The target was a bacterial Fido domain-containing protein, possibly a single domain of it, with the sequence: MFDDVWNWAGKIRTVELNFGVKAYLVSTELRKLVDDLNFWHKNKNFDVVEIAARLHHRAVVIHPFINGNGRWSRMLANIYLKQNSLTPTKWNEDLLAKENVHRGDYIRALKQADNGDYAPLIKLQSNLTNPDTLYGKVAKLAIEEGLASESETKDLLDSID

The starting binder was a nanobody (VHH) of 126 residues: QVQLVESGGGLVQAGGSLRLSCAASGNILSLRVMGWYRQTPGSQRELVATILLIGNTNAGNTNYVDSVKGRFTISGDNAKNTVYLQMSSLKPEDTAVYYCNLIQYDYEGDELYEYWGQGTQVTVSS

In silico complex, binder last:
């Protein structure tokens, strides 16, 4: 039978940590998160990016695993964004893994979400246009240097393809 | 690894119903999307329906191609790691091989893995 092979409970922590919900509550809190997601999505209580941010934050708070909770939570939100026709958030996982201003901004956004203010986390997740694309960088530099008008910049960008 | 086993295909008259099942076995992870695709000869594989699954719960986040909305319903039985496609009001144009798909996220390796079933034939006759 496949019942024992299907059991992934060994991935959910049984160890108490300094943060996250009590270990015995992890499964219950994940079920509540799924119920809330279903309600938000069906009733369109929030736009897609805000639902993704609420999903992200709640998964972090639940902290279902010993390790990898940040990556798991960010992937959950990105899957939701992609399935709802939005560009996934481009996270710099290397910067998020180390102490720096970028990680500090991220942690601060999560802490504000603890208090019900999702605006900072939504901003981080709302990267619908990546300003670091090659075309965007070229256009910015040409305009800032006074080398081209926006019309000339558009022609240049079209020619690079 | 992961194996997907489809069942429930067959021959049905137009207007009829079928229920496809896809049972997943192996190392099933906590964050995954399962779904159904279909293919007719000479065409690319087309998305039919997907469902987001988190742990043992059905997330309810479902997507359907427009041509099946209102007629097809995807659902999950989390105790069996099985998803279903309930097909109603079947039309001859629904005739295809239906494939089960699973994409899951391994947070330890930071990898997405994709798996396909072998497919099950659905034939809708006039």
């Amino acid at each position: 039978m496949f019942d024992d092979v299907w059991n992934w409970a060994g991935k959910i922590r049984t160890v108490e940590l300094n943060f996250g919900v009590k270990a015995y509550l992890v499964s219950t809190e994940l079920r509540k998160l799924v119920d809330d997601l279903n309600f938000w999505h069906k009733n369109k209580n929030f736009d897609v990016v805000e639902i993704a941010a609420r999903l992200h934050h709640r998964a972090v708070v639940i902290h279902p695993f010993i390790n990898g909770n940040g990556r798991w939570s960010r992937m959950l939100a990105n899957i939701y964004l992609k399935q709802n026709s939005l560009t996934p958030t481009k996270w710099n996982e290397d910067l998020l893994a180390k102490e720096n201003v970028h990680r500090g901004d991220y942690i601060r956004a999560l802490k504000q979400a603890d208090n019900g203010d999702y605006a900072p986390l939504i901003k981080l997740q709302s990267n619908l246009t990546n300003p670091d694309t090659l075309y965007g960088k070229v256009a910015k530099l040409a305009i800032e240097e006074g080398l081209a008008s926006e019309s000339e910049t558009k022609d240049l960008l079209d020619s690079i393809d | 690894q992961v194996q997907l086993v489809e069942s429930g295909g067959g021959l049905v008259q137009a207007g009829g119903s079928l229920r496809l099942s896809c049972a997943a076995s192996g190392n099933i992870l906590s964050l995954r999307v399962m779904g159904w695709y279909r293919q007719t000869p000479g065409s690319q594989r087309e998305l039919v329906a997907t469902i987001l699954l988190i742990g043992n719960t059905n997330a309810g986040n479902t997507n359907y191609v427009d041509s099946v909305k209102g007629r097809f319903t995807i659902s999950g039985d989390n105790a069996k790691n099985t998803v279903y496609l309930q097909m109603s009001s079947l039309k001859p144009e629904d005739t295809a091989v239906y494939y089960c798909n699973l994409i899951q996220y391994d947070y330890e390796g930071d990898e997405l893995y994709e798996y396909w079933g072998q497919g099950t034939q659905v034939t809708v006759s006039s």

The site was a largely helical surface on which the target's Trp72, Met75, Leu76 and Ile79 formed a hydrophobic patch. In the starting complex, Leu31 of the nanobody's CDR1 lay across this patch, joined by Leu52 and Ile54 from CDR2 and Tyr105 from CDR3. Hydrogen bonds linked binder Thr50 to target Gln83 and binder Asn61 to target His41. Residues are numbered sequentially along each chain, without an antibody scheme. All structures and binding changes described here were computed, not measured.

The first design combined L29D in CDR1 with E108D in CDR3, and it underperformed the starting nanobody in silico by a wide margin. Neither original residue had kept steady contact with the target, yet the variant could not be placed reliably on the site. The contacts did not explain the loss, and the starting sequence remained the running best.

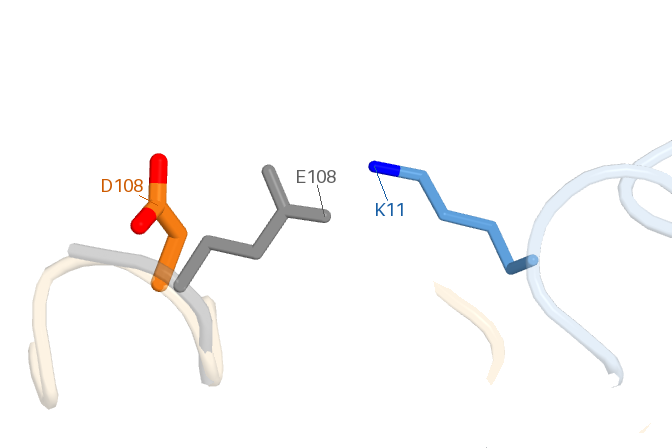
The E108D edit near target Lys11, with the old side chain in gray, the new one in orange and the target residue in blue. These views use one predicted model apiece and draw its polar contacts as dashes; the description keeps to bonds found in a majority of the models.

The CDR1 edit S30G was predicted to diminish binding. Binder Ser30 had rested against the target's Trp8 and Phe65 and formed a hydrogen bond with its Trp72. The variant's pose was uncertain, but glycine has no side chain and makes a loop more flexible, and either effect may have loosened this contact.

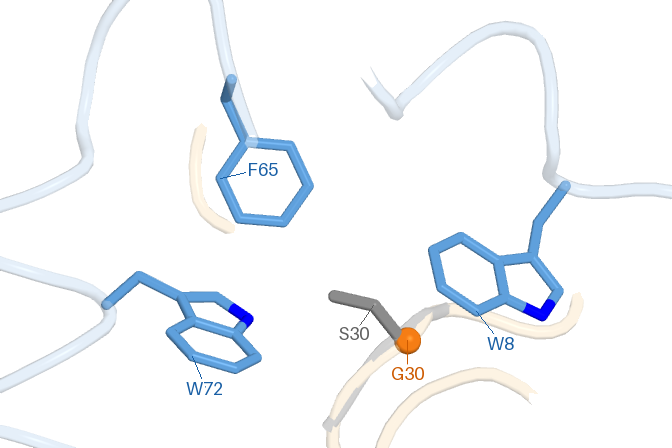
S30G beside target Trp8, Phe65 and Trp72.

Pairing S30G with D110Y in CDR3 was expected to reduce affinity sharply. Binder Asp110 had only grazed target Arg71, while the serine was again removed from its aromatic neighbours. The drop was larger than for S30G alone, suggesting that the tyrosine added a cost in this combination, though there was no dependable pose to show how.

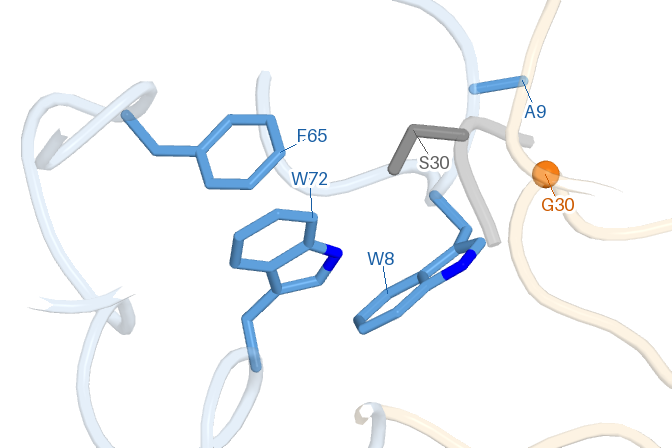
S30G with target Trp8, Ala9, Phe65 and Trp72.

With S30W, the nanobody heavily underperformed the running best in silico. An indole ring might seem a natural partner for the target's Trp8, Phe65 and Trp72, but no convincing complex emerged. The space that held the serine was probably too small for it.

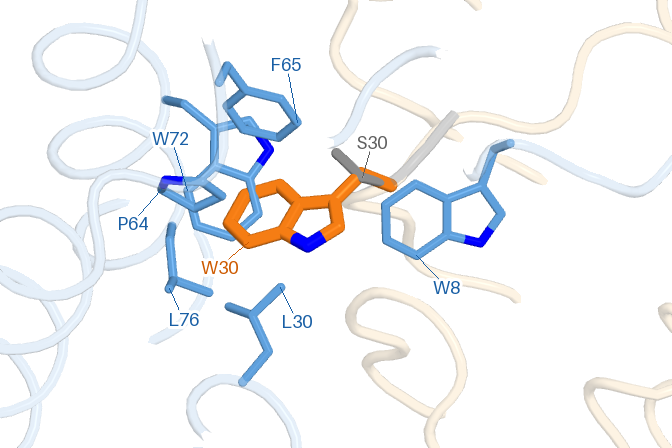
S30W among target residues including Trp8, Pro64, Phe65 and Trp72.

The next design, S30T, was predicted to diminish binding greatly. Threonine keeps a hydroxyl that could in principle bond to target Trp72, yet the pose became unreliable. Its extra methyl group may have crowded the target's rings or changed the loop's preferred shape, so that even a conservative edit was poorly tolerated.

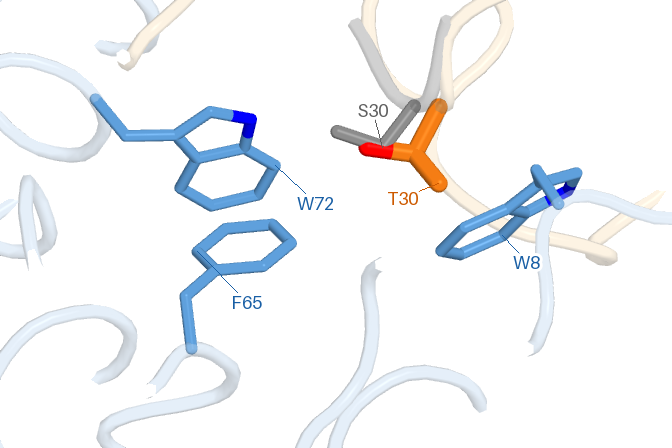
S30T next to the target's Trp8, Phe65 and Trp72.

One residue earlier in CDR1, L29E was expected to reduce affinity substantially. Binder Leu29 had no persistent target contact, so no broken interaction accounted for the result or for the uncertain placement. An indirect effect on the loop was possible.

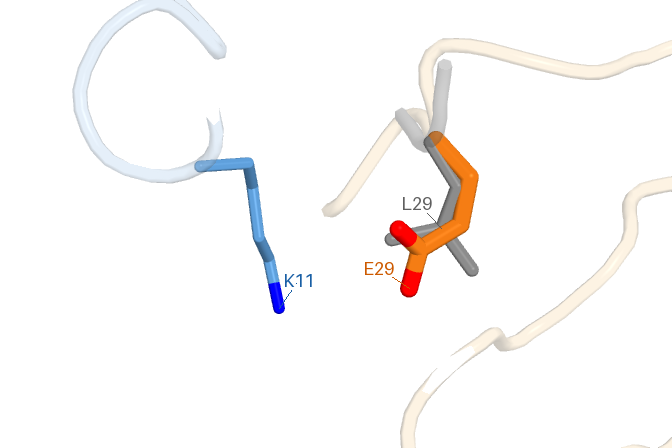
L29E and target Lys11.

In CDR2, G55D underperformed severely in silico. Binder Gly55 had just brushed target Trp8, and the variant had no well-defined pose. Glycine permits backbone turns that other residues adopt with difficulty, so aspartate may have strained the loop, besides bringing a charge close to an aromatic surface.

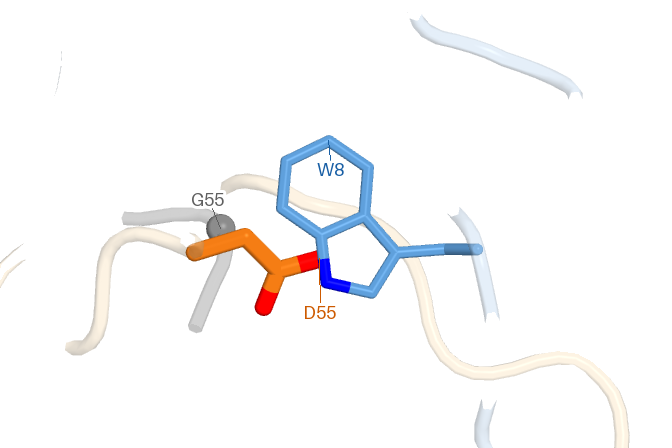
G55D near target Trp8.

A design carrying L31F in CDR1 and G55R in CDR2 was predicted to diminish binding strongly. Binder Leu31 had touched the target's Trp72, Met75, Leu76 and Ile79, and a rigid phenyl ring may have fitted that surface less well despite being hydrophobic. Arginine meanwhile added bulk and charge where glycine had skirted target Trp8. The complex was not modelled with confidence, and either edit could have been responsible.

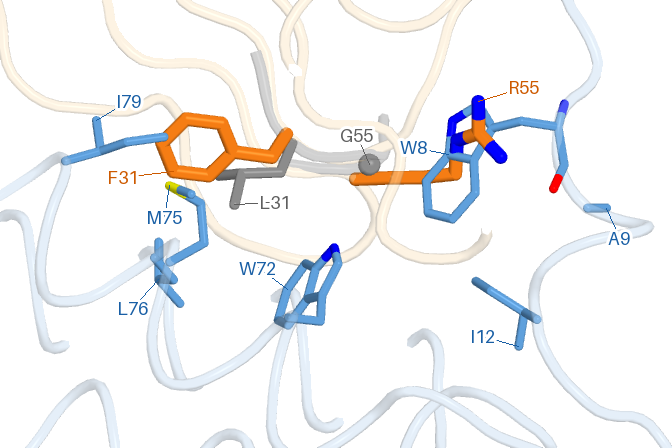
L31F and G55R with target residues including Trp8, Trp72, Met75, Leu76 and Ile79.

Together, G26I in CDR1 and L52V in CDR2 were expected to reduce affinity greatly. Binder Gly26 had made no lasting contact, whereas Leu52 had leaned on target Leu76. The shorter valine may have fallen short of that partner, or isoleucine may have distorted CDR1. Neither edit was tried alone, and the predicted pose was too uncertain to help.

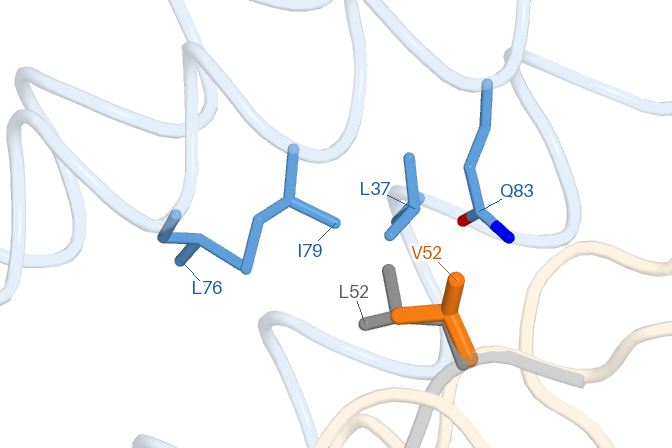
L52V facing target Leu37, Leu76, Ile79 and Gln83.

The CDR2 pair I54F and T57D markedly underperformed the running best in silico. Binder Ile54 had sat against the target's Val34, Trp72 and Leu76, and binder Thr57 against its Arg31 and Val34. Aspartate could conceivably have paired with the arginine, but no trustworthy pose supported this. An oversized ring or a charge beside the valine might have spoiled the fit.

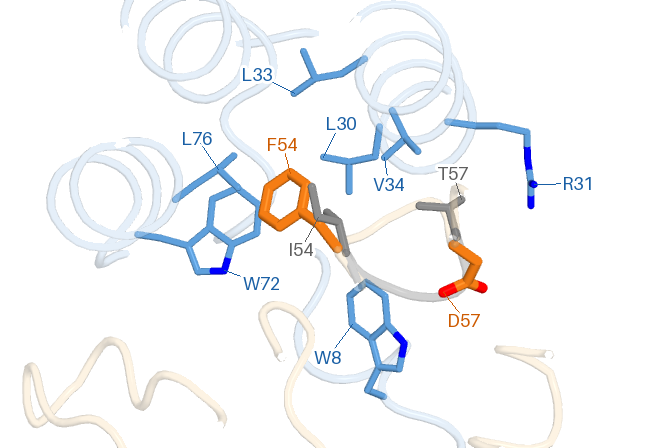
I54F and T57D with target residues including Arg31, Val34, Trp72 and Leu76.

Combining S30R in CDR1 with Y107F in CDR3 was predicted to diminish binding steeply. Binder Tyr107 had lain along the target's Phe65, Asn67, Gly68 and Trp72, and phenylalanine preserved its ring while dropping the hydroxyl. The earlier edits of binder Ser30 made the long, charged arginine the likelier cause, although the variant's placement was unresolved and the two effects were not separated.

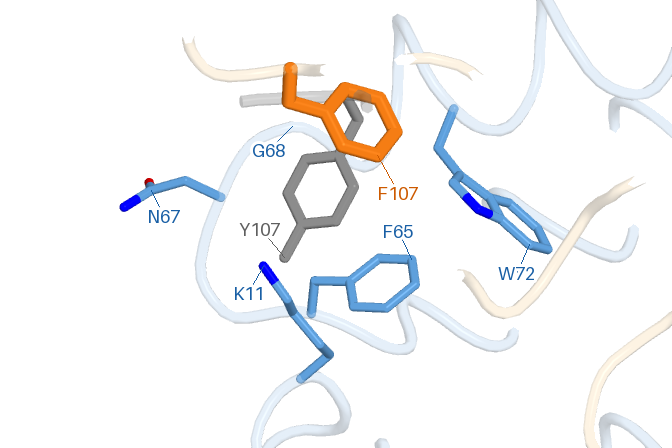
Y107F alongside target Lys11, Phe65, Asn67, Gly68 and Trp72.

S30I with the CDR3 edit Y105V was expected to reduce affinity by a large amount. Binder Tyr105 had covered target Trp72 and Met75, which the much smaller valine would struggle to do, and isoleucine put a branched side chain in the serine's place. Both edits plausibly disturbed the packing around that tryptophan, but the model settled on no reliable arrangement.

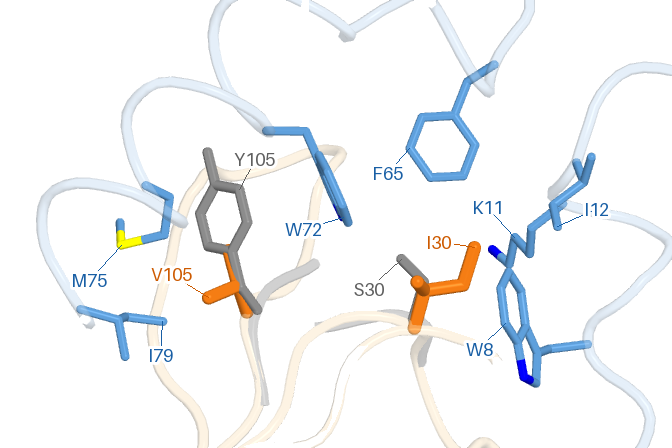
S30I and Y105V with target residues including Trp8, Phe65, Trp72 and Met75.

The design with T50D in CDR2 and Y107Q in CDR3 underperformed badly in silico. It replaced both the threonine that hydrogen-bonded to target Gln83 and the ring that met target Phe65 and Trp72, and it gave no credible pose. A partly buried charge and the loss of aromatic surface were both reasonable explanations. The starting nanobody was still the running best.

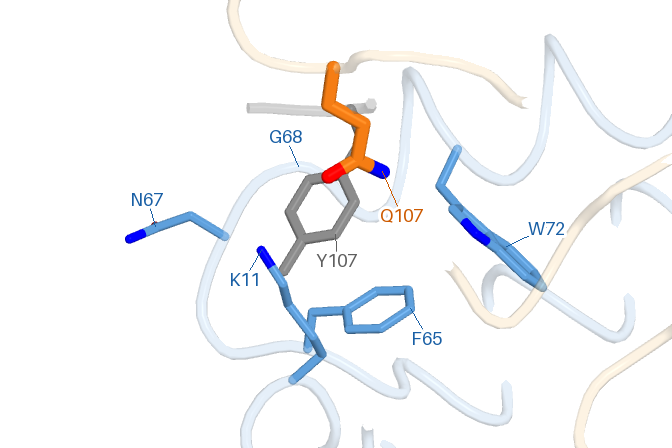
Y107Q near target Lys11, Phe65, Asn67, Gly68 and Trp72.

The combination of N56F in CDR2 and D110Y in CDR3 was predicted to boost binding greatly. Binder Asn56 had lacked a steady partner, whereas Phe56 settled against the target's Leu30 and Val34, aliphatic side chains well suited to a nonpolar ring. Binder Tyr110, like the aspartate before it, only skimmed target Arg71. These contacts pointed toward the phenylalanine, but no design isolated it, so the gain belonged to the pair.

The nanobody also shifted on the site. Its Val33 reached target Ile79, its Leu52 reached target Tyr80, and its framework Asn61 gained a backbone hydrogen bond with target Gln83. In exchange, target Trp72 lost its hydrogen bond with binder Ser30 and its packing with binder Leu31, and binder Ile54 left target Val34. Both edits were carried forward in the new running best.

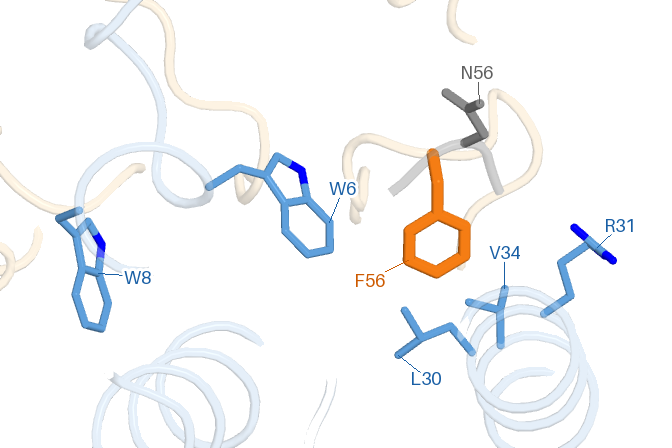
N56F with target Trp6, Trp8, Leu30, Arg31 and Val34.

On this background, L112Q in CDR3 was expected to reduce affinity. Binder Leu112 had nestled against the target's Ile79, Lys82 and Pro88, and glutamine traded that packing for a hydrogen bond to the lysine. The pose moved again, restoring the contacts of binder Ser30 and Leu31 with target Trp72 and taking binder Leu52 from target Tyr80 to Ile79. Binder Val33 parted from target Ile79, and binder Thr50 lost its bond to target Gln83. The new interactions apparently did not repay those given up, and the leucine was kept.

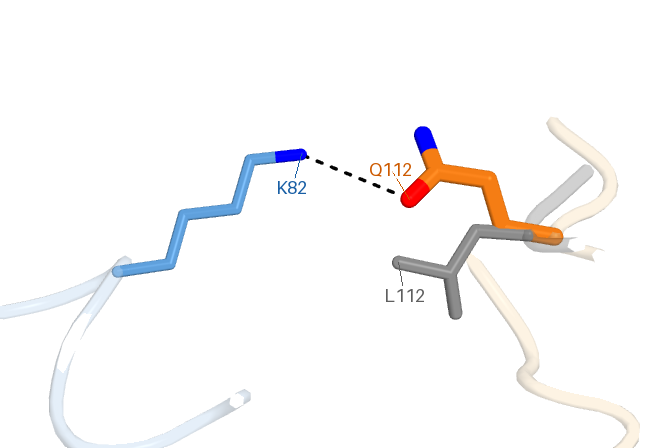
L112Q beside target Lys82.

Also in CDR3, I103N underperformed the running best in silico by a long way. Binder Ile103 had pressed against target Lys82, whose side chain offers a stretch of hydrocarbon beneath its charged tip. The polar asparagine probably matched that surface poorly or supported the loop less well, though its position could not be established.

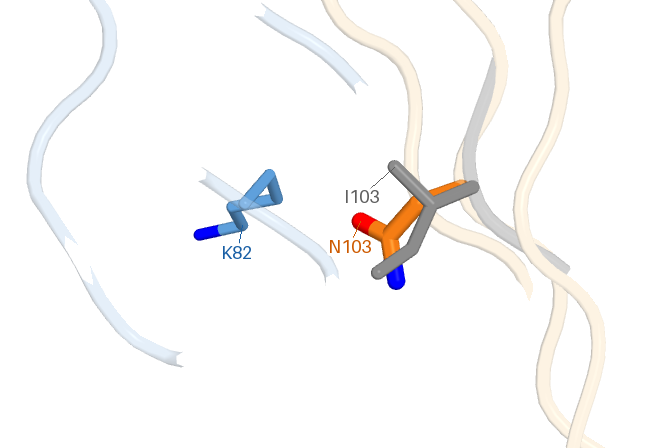
I103N and target Lys82.

The CDR1 edit L31R was predicted to diminish binding drastically. In the running best, binder Leu31 lay on the target's Met75, Leu76 and Ile79, none of which could compensate a positive charge. No secure pose was found, consistent with the cost of burying arginine in a hydrophobic patch.

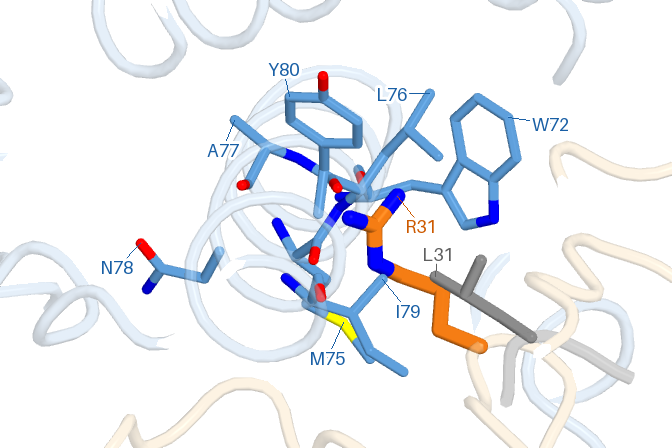
L31R against target residues including Trp72, Met75, Leu76 and Ile79.

Made alone on the running best, L29D in CDR1 outperformed it in silico and was retained. Binder Leu29 had made only glancing contact with target Val5, whereas Asp29 packed against target Trp6. No salt bridge or hydrogen bond accounted for the gain. On the starting nanobody, both L29E and the L29D and E108D pair had fared far worse, so a simple preference for negative charge was unlikely. The shifted pose may instead have given this position surroundings that suited aspartate.

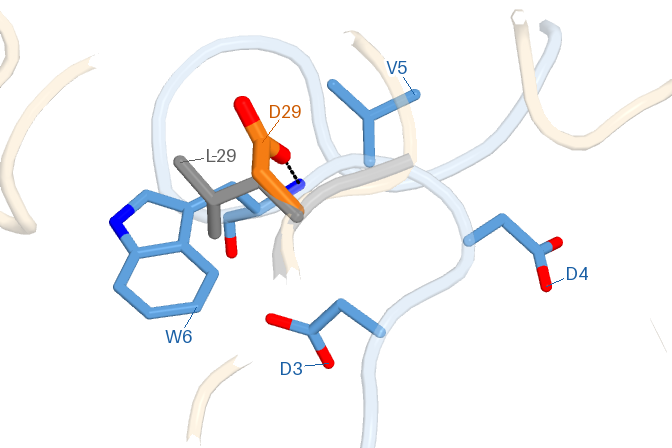
L29D beside target Asp3, Asp4, Val5 and Trp6.

The best design overall carried L29D, N56F and D110Y, and it far outperformed the starting nanobody in silico, with a confidently predicted interface. Its sequence was: QVQLVESGGGLVQAGGSLRLSCAASGNIDSLRVMGWYRQTPGSQRELVATILLIGFTNAGNTNYVDSVKGRFTISGDNAKNTVYLQMSSLKPEDTAVYYCNLIQYDYEGYELYEYWGQGTQVTVSS

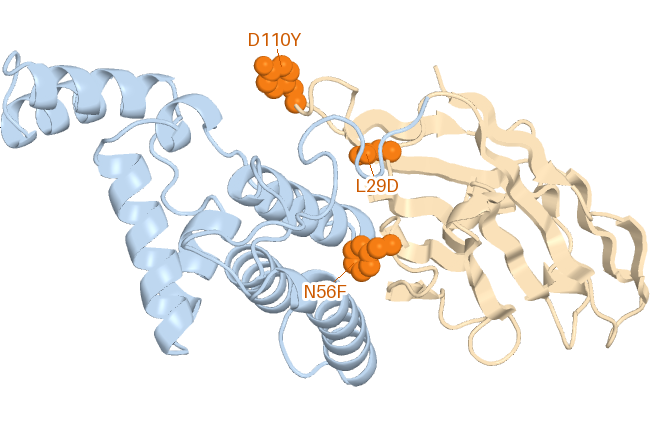
The whole final complex, with the target in pale blue, the binder in pale orange and the side chains that differ from the start as orange spheres.

Taken together, the predictions favored a binder that covered the target's Met75, Leu76, Ile79 and Tyr80 with aliphatic side chains, supplied here by Leu31, Val33, Leu52 and Ile54. This nonpolar contact extended through binder Phe56 to target Leu30 and Val34, and through binder Ile103 and Leu112 to target Lys82. Neutral polar residues supplied hydrogen bonds: binder Thr50 to target Gln83, binder Asn61 to target Asn38 and Gln83, and binder Asn63 to target His41 and Asn84. Binder Tyr105 served both roles, touching target Met75 and bonding to target Asn78. The nanobody's Asn27, Asp29, Asp106 and Tyr107 gathered around the target's loop residue Trp6. Several of these positions were never edited alone, so their importance rested mainly on the modelled structure.

The predictions disfavored a charge at binder position 31 and polar amides in place of Ile103 or Leu112, even where a hydrogen bond was gained. In the starting pose they also favored keeping the binder's small Ser30 and Gly55, and every pair of edits that replaced its Tyr105 or Tyr107 fared poorly. Aspartate at position 29 was favored only with Phe56 and Tyr110 in place, which suggested that an edit rejected in one setting could merit another test once the pose had changed.